# Pairing a strand and covering a helical face

An exposed β-strand poses a chemical problem: its backbone needs precisely placed hydrogen-bond partners, while the side chains around it need a surface that fits them. The target here, an HTH araC/xylS-type domain-containing protein from Verrucomicrobiae, offers such a strand beside helices that mix greasy and charged residues. A 92-residue minibinder spans both.

Target sequence: MGRKATDPIGKELFMIVLRNGIAFFDSSKRVQYPQNLVELSFKCSYKVSEVSRELGISSRQLERMFHAALGLTPKAWMREQRMVRARQLIREGCSLKSIALLLGFKRYSHFNTEIQAYYGMSPTRLVSSEKSLCFDSERQFA

Starting binder: MNEADREEFDRMKSELKRDARAYREESGPEDFDENTLVFSDSDADSGSPSNRLLRKLFSSMTRFSNFYRRYPPGDPDEFERKFQEILEEARQ

Structure prediction before any mutation:
């Protein structure tokens, strides 16, 4: 780590850290391990206010960090993470109804709309697509 | 993976390699750690060329990671190996 993370006067610096492409939150003064933002977002049902509360920073500070580092609002970033997690849960064999609940959707119709917007297909079709991918997984990174 | 997904994967590989190479060239090889990238509050206040390149690299790494996480790994180490191959190619 070659970067200086602290102000000489002891001002706490907040950081977004990518470790092998996975986003973590870290701070120059806290003794906590860096927090996995992907997993924290899932735990917090993809609510920005809950994530900022868990991190111990204001929502405004979280917005600033995400905009500066990623060019996205935390809400937009979390919306994508929610869709990525949906596909992972489908792959794990969870029912679509359970997935919608786990991801914090109050209505299945909203889950359906979001999946169609992001993946271009219904949740049922996405499930069928995942079964086909299992046969091709060995080759997709050759 | 279908043809469209393969084309997207290849594009993301090229973008990640390009952005990693550009950032390495600006920041210098001695200080560049491709496995762990840090964007702090002090970087947010900077308009420097290296800061702009870091943002681009953050973006392409994020897109690559999100793409990979959408597709099941047959081998948990496959993502790490492919990721390291791309970064190594960017050093050349």
């Amino acid at each position: 780590m070659g970067r200086k993370a602290t102000d000489p006067i002891g001002k706490e610096l907040f950081m977004i850290v990518l470790r092998n492409g996975i986003a973590f939150f870290d701070s120059s003064k806290r003794v906590q391990y860096p927090q996995n933002l992907v997993e924290l977002s899932f735990k917090c049902s993809y609510k920005v206010s809950e994530v900022s509360r868990e991190l111990g920073i204001s929502s405004r500070q979280l917005e600033r960090m995400f905009h500066a580092a990623l060019g996205l609002t935390p809400k937009a970033w979390m919306r994508e993470q929610r869709m990525v997690r949906a596909r992972q849960l489908i792959r794990e064999g969870c029912s679509l109804k359970s997935i919608a609940l786990l991801l914090g959707f109050k209505r299945y119709s909203h889950f359906n709309t979001e999946i169609q917007a992001y993946y271009g297909m219904s949740p049922t079709r996405l499930v069928s697509s995942e079964k086909s991918l299992c046969f091709d997984s060995e080759r997709q990174f050759a | 993976m279908n043809e469209a997904d393969r084309e997207e994967f290849d594009r993301m590989k090229s973008e990640l390699k390009r952005d990693a190479r550009a950032y390495r060239e600006e920041s210098g090889p001695e200080d560049f750690d491709e496995n762990t990238l840090v964007f702090s509050d002090s970087d947010a206040d900077s308009g420097s060329p290296s800061n702009r390149l870091l943002r681009k690299l953050f973006s392409s790494m994020t897109r690559f990671s999100n793409f990979y996480r959408r597709y099941p790994p047959g081998d948990p180490d496959e993502f790490e190996r492919k990721f390291q191959e791309i970064l190594e190619e960017a050093r050349q």

Every structure and outcome here is computed, and none is measured. Each trial applies its swaps, always in the binder, to the baseline, the best design so far.

## 1. What do D41F and E80D do?

Binder D41, just past the binder's strand, bonds to the target's F14 backbone and Q61 and forms a salt bridge with its R64. Binder E80 hydrogen-bonds to target N20.

Prediction: The pair is tolerated, and the baseline stays. F41 keeps the backbone pairing and lies against target F14, M65 and A68, while D80 still bonds to N20. Nonpolar contact may offset the lost polar bonds.

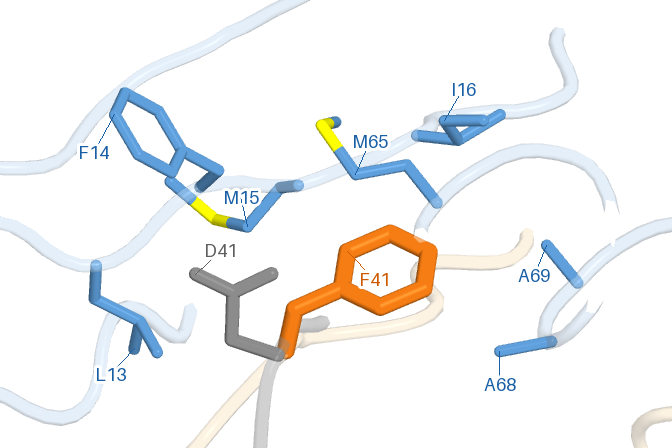
D41F near target F14, M65 and A68, with the old side chain gray, the new one orange and target residues blue. Dashes in these pictures mark polar contacts in a single prediction; the discussion ignores those that don't recur across predictions.

## 2. How do P72G and E78G fare?

Binder P72, in a loop, rests against target R91. E78, in helix 4, has no lasting contact.

Prediction: Binding is essentially unchanged, so the baseline stands. G72 only grazes R91 and G78 stays clear, suggesting that the proline's contact is minor.

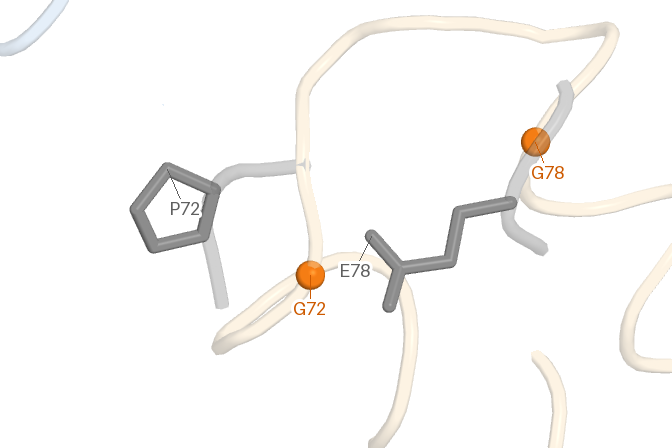
P72G and E78G, with the old binder overlaid on the new pose and no target residue near enough to draw.

## 3. What follows from F9L, F39Y and K82V?

Binder F9 touches target F141, and K82 bonds to the target's A142 backbone. On the binder's strand, F39 pairs with target I16 and covers A68 and A69.

Prediction: The swaps are neutral overall and are not kept. Y39 preserves the phenylalanine's contacts, while L9 and V82 let go of the target's C-terminal end, which probably contributes little.

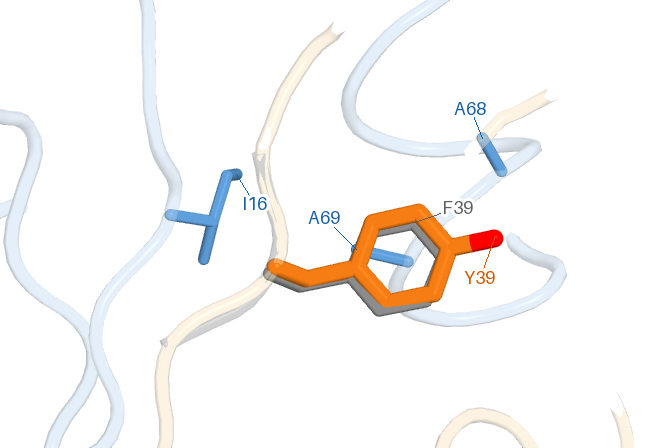
F39Y beside target I16, A68 and A69.

## 4. What comes of R70K, G74P and Q84E?

Binder R70, in helix 3, meets target V84, Y118 and Y119, with its positive charge close to target R87. Loop residue G74 makes no regular contact, and binder Q84 brushes target N20.

Prediction: This is expected to be a stronger binder and becomes the baseline. K70 keeps the hydrogen bond to Y118 and nestles among V84, R87 and both tyrosines. The smaller cation may ease repulsion, and P74 may stiffen the loop, though neither it nor E84 holds the target. The credit cannot be divided.

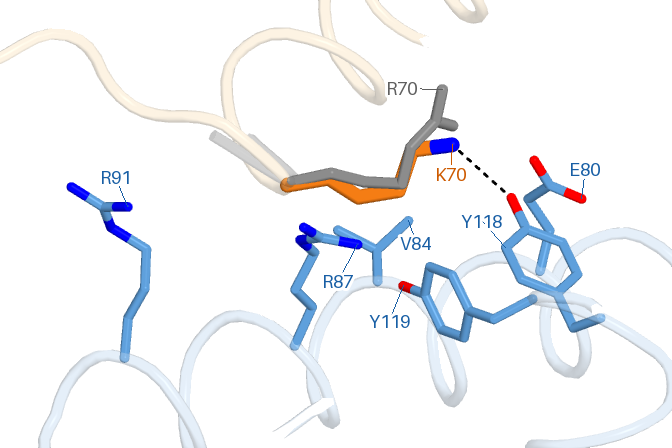
R70K among target V84, R87, Y118 and Y119.

## 5. What happens with D41N and N66L?

Binder D41 bonds to target F14 and Q61. N66, in helix 3, hydrogen-bonds to target Q81.

Prediction: The result is a loss, and both swaps are dropped. N41 bonds to the target's E12 and F14 backbone. L66 sits against target E80 but cannot bond to Q81, and binder K70 loses its bond to Y118. Leucine may suit this polar patch poorly.

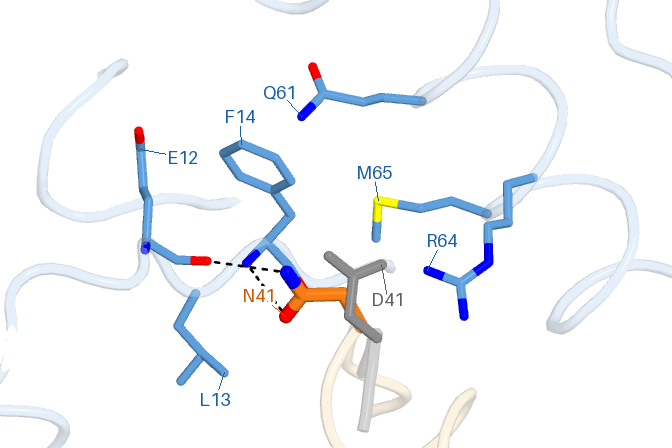
D41N near target E12, L13, F14 and Q61.

## 6. Where do F39Y and S59E lead?

Binder F39 covers target A68 and A69, and S59, in helix 3, bonds to the backbone of target L70.

Prediction: A weaker binder is expected, leaving the baseline in place. Y39 again keeps its contacts, while E59 leans on L70 without the hydrogen bond. Since Y39 was tolerated in trial 3, a charge beside that leucine is the likelier cost.

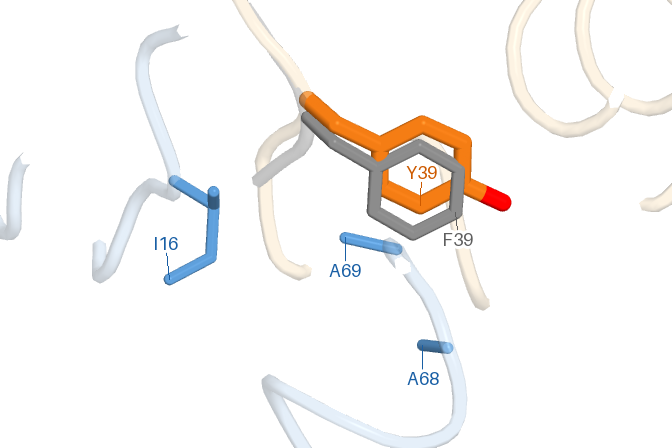
F39Y next to target I16, A68 and A69.

## 7. What do D41I and T62F change?

Binder D41 bonds to target F14 and Q61. T62, in helix 3, skims target L18, G21, L70 and W77.

Prediction: The pair is damaging and is set aside. F62 gains contact with L70 and W77, but I41 shifts toward target A69, keeping only its backbone pairing with F14. Isoleucine's branch near the backbone may fit badly, or F62 may crowd the interface.

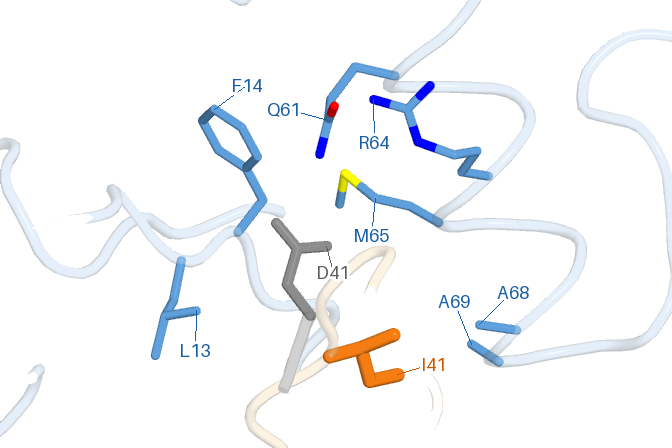
D41I near target F14, Q61 and A69.

## 8. What is the effect of R55Q and F58M?

Both binder residues lie in helix 3. R55 touches target A68, and F58 fills a hydrophobic patch of target I16, L18, A69 and L70.

Prediction: A gain results, giving a new baseline. Q55 bonds to the target's H67 and A68 backbone and lies along A69, L70 and G71, while M58 retains I16, L18 and L70. Plausibly the amide satisfies carbonyls at the helix end while flexible methionine adapts to the patch.

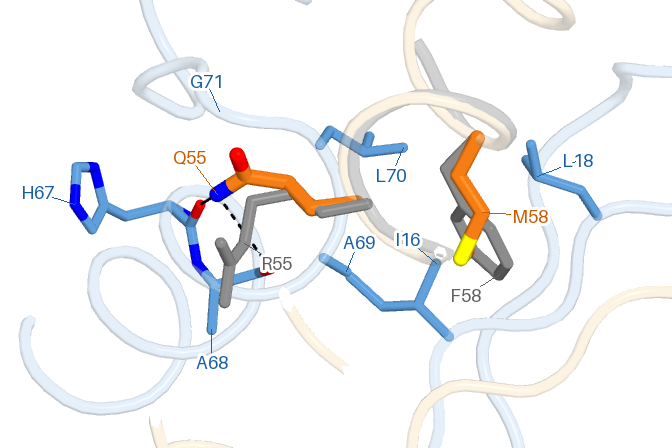
R55Q and F58M with target I16, L18 and H67 through G71.

## 9. How do D41V and M61R play out?

Binder D41 holds target F14 and Q61. M61, in helix 3, lightly touches target L18 and G21.

Prediction: The loss is large, and neither swap survives. V41 gives up even the F14 backbone pairing, and R61 presses on L18. A frayed strand pairing and a charge against leucine could both contribute.

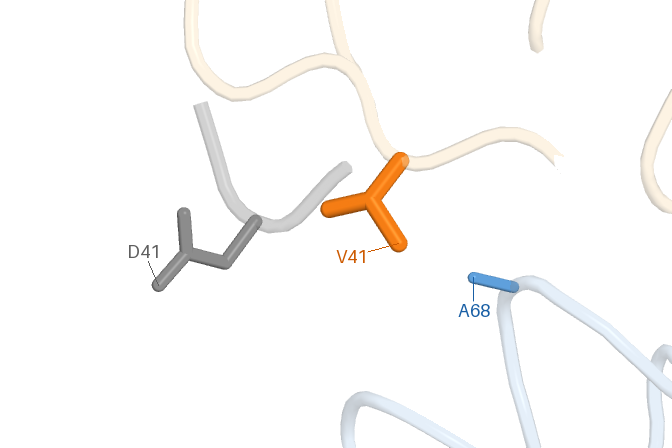
D41V near target A68, with the old binder overlaid on the new pose.

## 10. What about S40T, Q55R and M58E?

Binder S40, on the strand, grazes target F14 and M15. Q55 bonds to the target's H67 and A68 backbone, and M58 covers its I16, L18 and L70.

Prediction: A much weaker binder is expected, so the baseline holds. No reliable bound arrangement emerges. Earlier baselines accommodated R55, which makes a carboxylate in the greasy patch at binder position 58 the leading suspect.

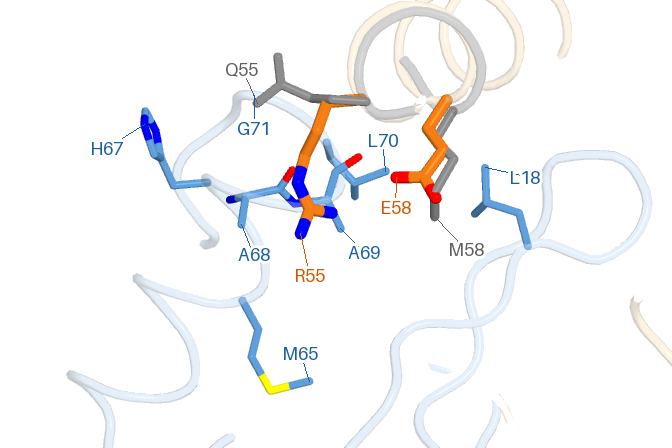
Q55R and M58E overlaid on the earlier pose, near target L18, H67, A68 and L70.

## 11. What do L37G, S40R and F79Y bring?

Binder L37 pairs backbone to backbone with target L18. S40 brushes target F14 and M15, and F79, in helix 4, brushes target N20.

Prediction: These swaps are severely damaging and are discarded. The binder's placement becomes uncertain, so contacts cannot explain the result. Glycine's poor strand propensity is one possible cause.

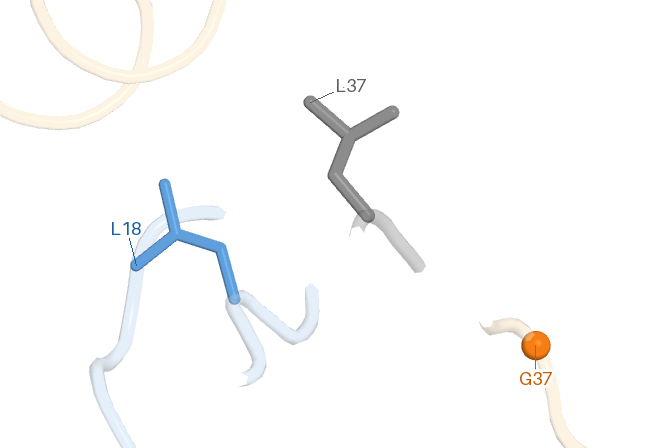
L37G overlaid on the earlier pose, beside target L18.

## 12. What results from R69L and K70Y?

Binder R69 touches target V38 and V84 and bonds to Q81. K70 now forms a salt bridge with target E80, alongside its bond to Y118.

Prediction: A steep loss leaves the baseline unchanged. L69 keeps V84 but loses V38 and Q81, and Y70 moves against R87, abandoning E80 and both target tyrosines. This face seems to favor long chains with polar tips.

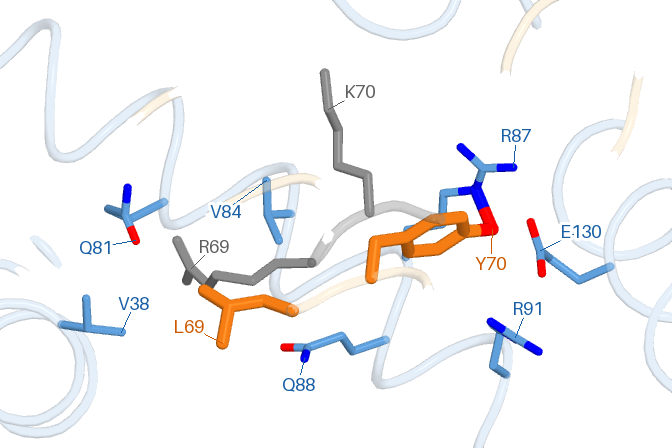
R69L and K70Y near target V38, Q81, V84, R87 and R91.

## 13. How do L37H, F39E and P74A turn out?

Binder L37 and F39 pair with target L18 and I16, and the F39 ring covers A68 and A69. P74 now touches target S137.

Prediction: Binding is far weaker, and the trio is dropped. The complex has no dependable geometry. Polar side chains on the strand, especially glutamate facing two alanines, may be responsible.

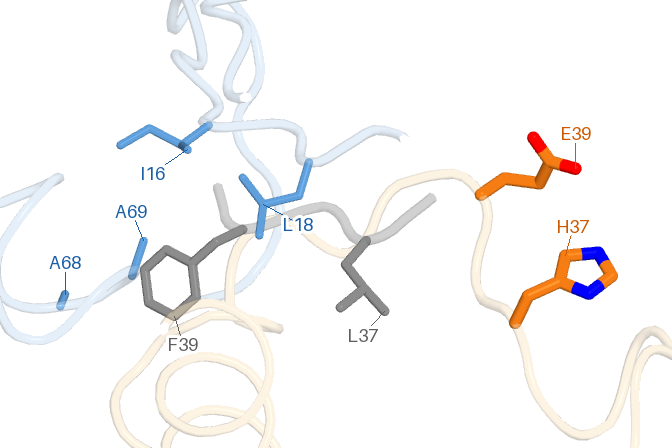
L37H and F39E overlaid on the earlier pose, near target I16, L18, A68 and A69.

## 14. What do D41N and E80Q do together?

Binder D41 pairs with target F14 and bonds to Q61. Binder E80 now has no persistent contact.

Prediction: The pair is advantageous and becomes the baseline. N41 bonds to the target's E12 and F14 backbone and lies against L13, Q80 grazes N20, and binder D45 gains a salt bridge to target K11. Unlike aspartate, asparagine can donate side-chain hydrogen bonds, which may help. It made the same contacts in trial 5, pointing to N66L as the likely cost there.

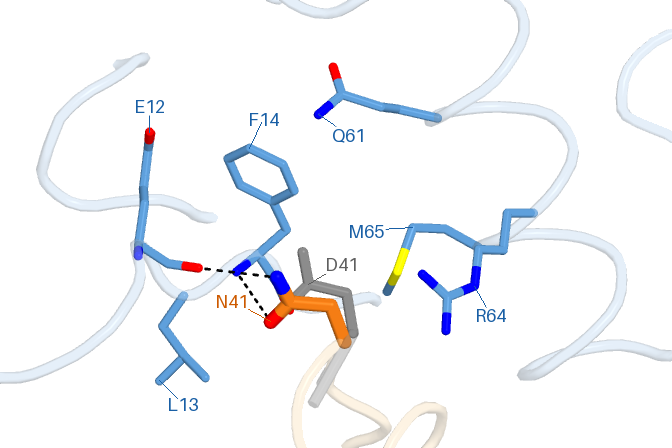
D41N alongside target E12, L13 and F14.

## 15. What happens with E8K, N35L and E84K?

Binder N35, just before the strand, pairs its backbone with target N20. Binder E8 and E84 have no sustained contacts.

Prediction: This variant is expected to bind more weakly and is not kept. The pose shifts: binder L35 pairs with target L18 and D33 with N20, while L37 and F39 lose their backbone partners. The strand has apparently slipped out of register. K8 stays clear, and K84 only skims N20.

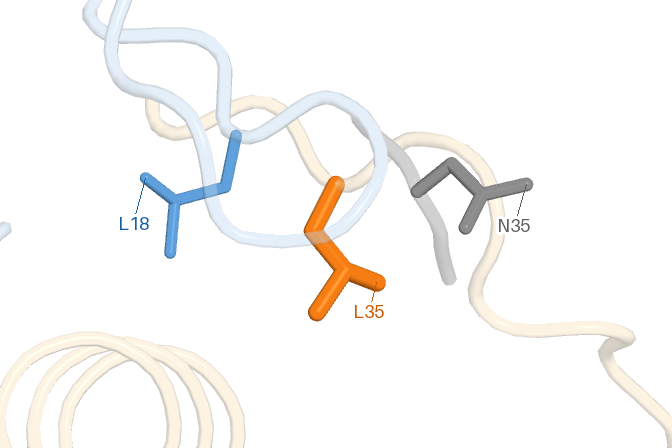
N35L near target L18, with the old binder overlaid on the new pose.

## 16. Where do N35L and S59K lead?

Binder N35 pairs with target N20, and S59 now just brushes target L70.

Prediction: The swaps bring a loss, and the baseline remains. L35 keeps the N20 pairing, so leucine need not shift the register. K59 grazes L70 and G71, and binder D45 loses its bridge to target K11. The local contacts offer no clear explanation.

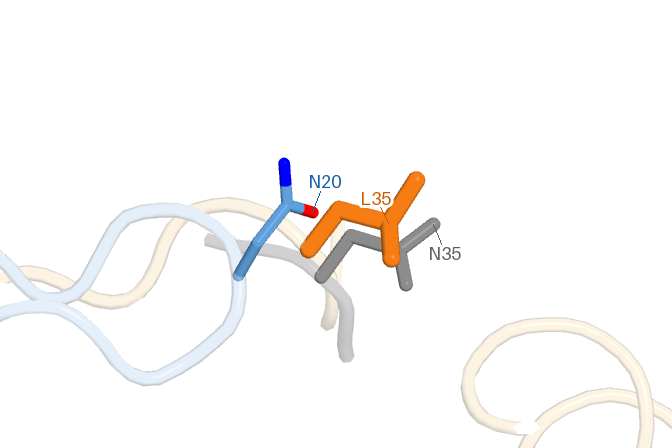
N35L beside target N20.

## 17. What comes of S40D, M61Q and P76H?

Binder S40 skims target L13, F14, M15 and M65. M61 lies against target L18 and G21, while loop residue P76 makes no regular contact.

Prediction: The combination is damaging and is left behind. D40 sits against L13 and M15, Q61 trades its L18 contact for a bond to the G21 backbone, and H76 stays clear. The bridge to target K11 also disappears. Added polarity beside greasy residues is a plausible cost.

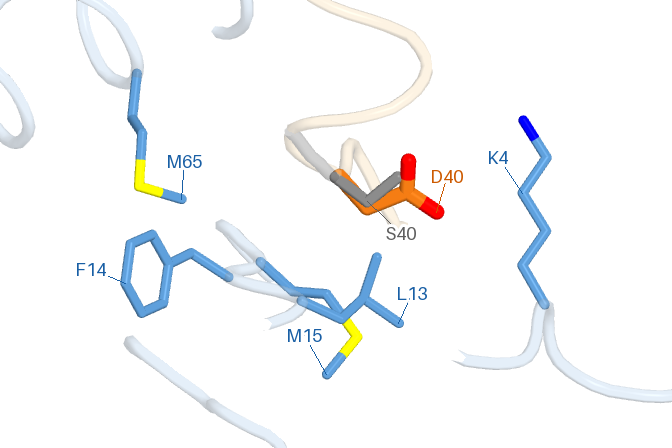
S40D near target L13, F14, M15 and M65.

## What this target wants

The best design comes from trial 14 and carries D41N, R55Q, F58M, R70K, G74P, E80Q and Q84E. It is predicted to be a much stronger binder than the start, with a confidently modelled interface.

Final binder: MNEADREEFDRMKSELKRDARAYREESGPEDFDENTLVFSNSDADSGSPSNRLLQKLMSSMTRFSNFYRKYPPPDPDEFQRKFEEILEEARQ

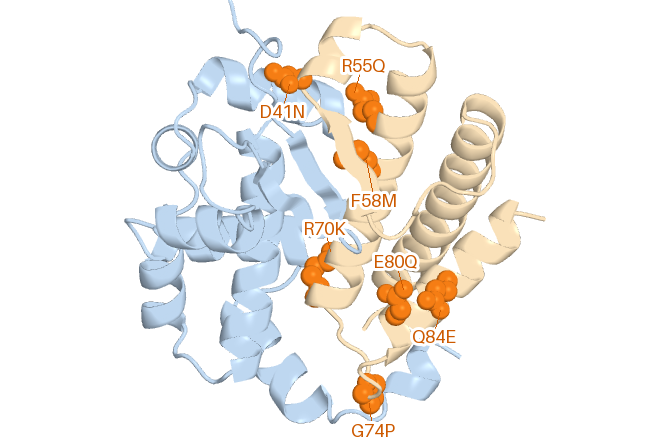
The final complex, with the target pale blue, the binder pale orange and side chains that differ from the start as orange spheres.

The predictions favor a binder whose N35, L37, F39 and N41 pair in register with target N20, L18, I16 and F14. On the binder, they favor leucine at 37, an aromatic ring at 39 and asparagine at 41, although aspartate and phenylalanine are also accommodated there.

Along binder helix 3, they favor an amide at 55 for the target's backbone and nonpolar side chains at 58 and 61 over target L18. Binder N66 and R69 supply hydrogen bonds to target Q81, and K70 reaches target E80 and Y118.

Because swaps came in groups, the warnings are inferences. The predictions disfavor glycine or charge on the binder's strand, leucine at 35, β-branched residues at 41, charge at 58, 59 or 61, and hydrophobic replacements for the polar groups at 66, 69 and 70.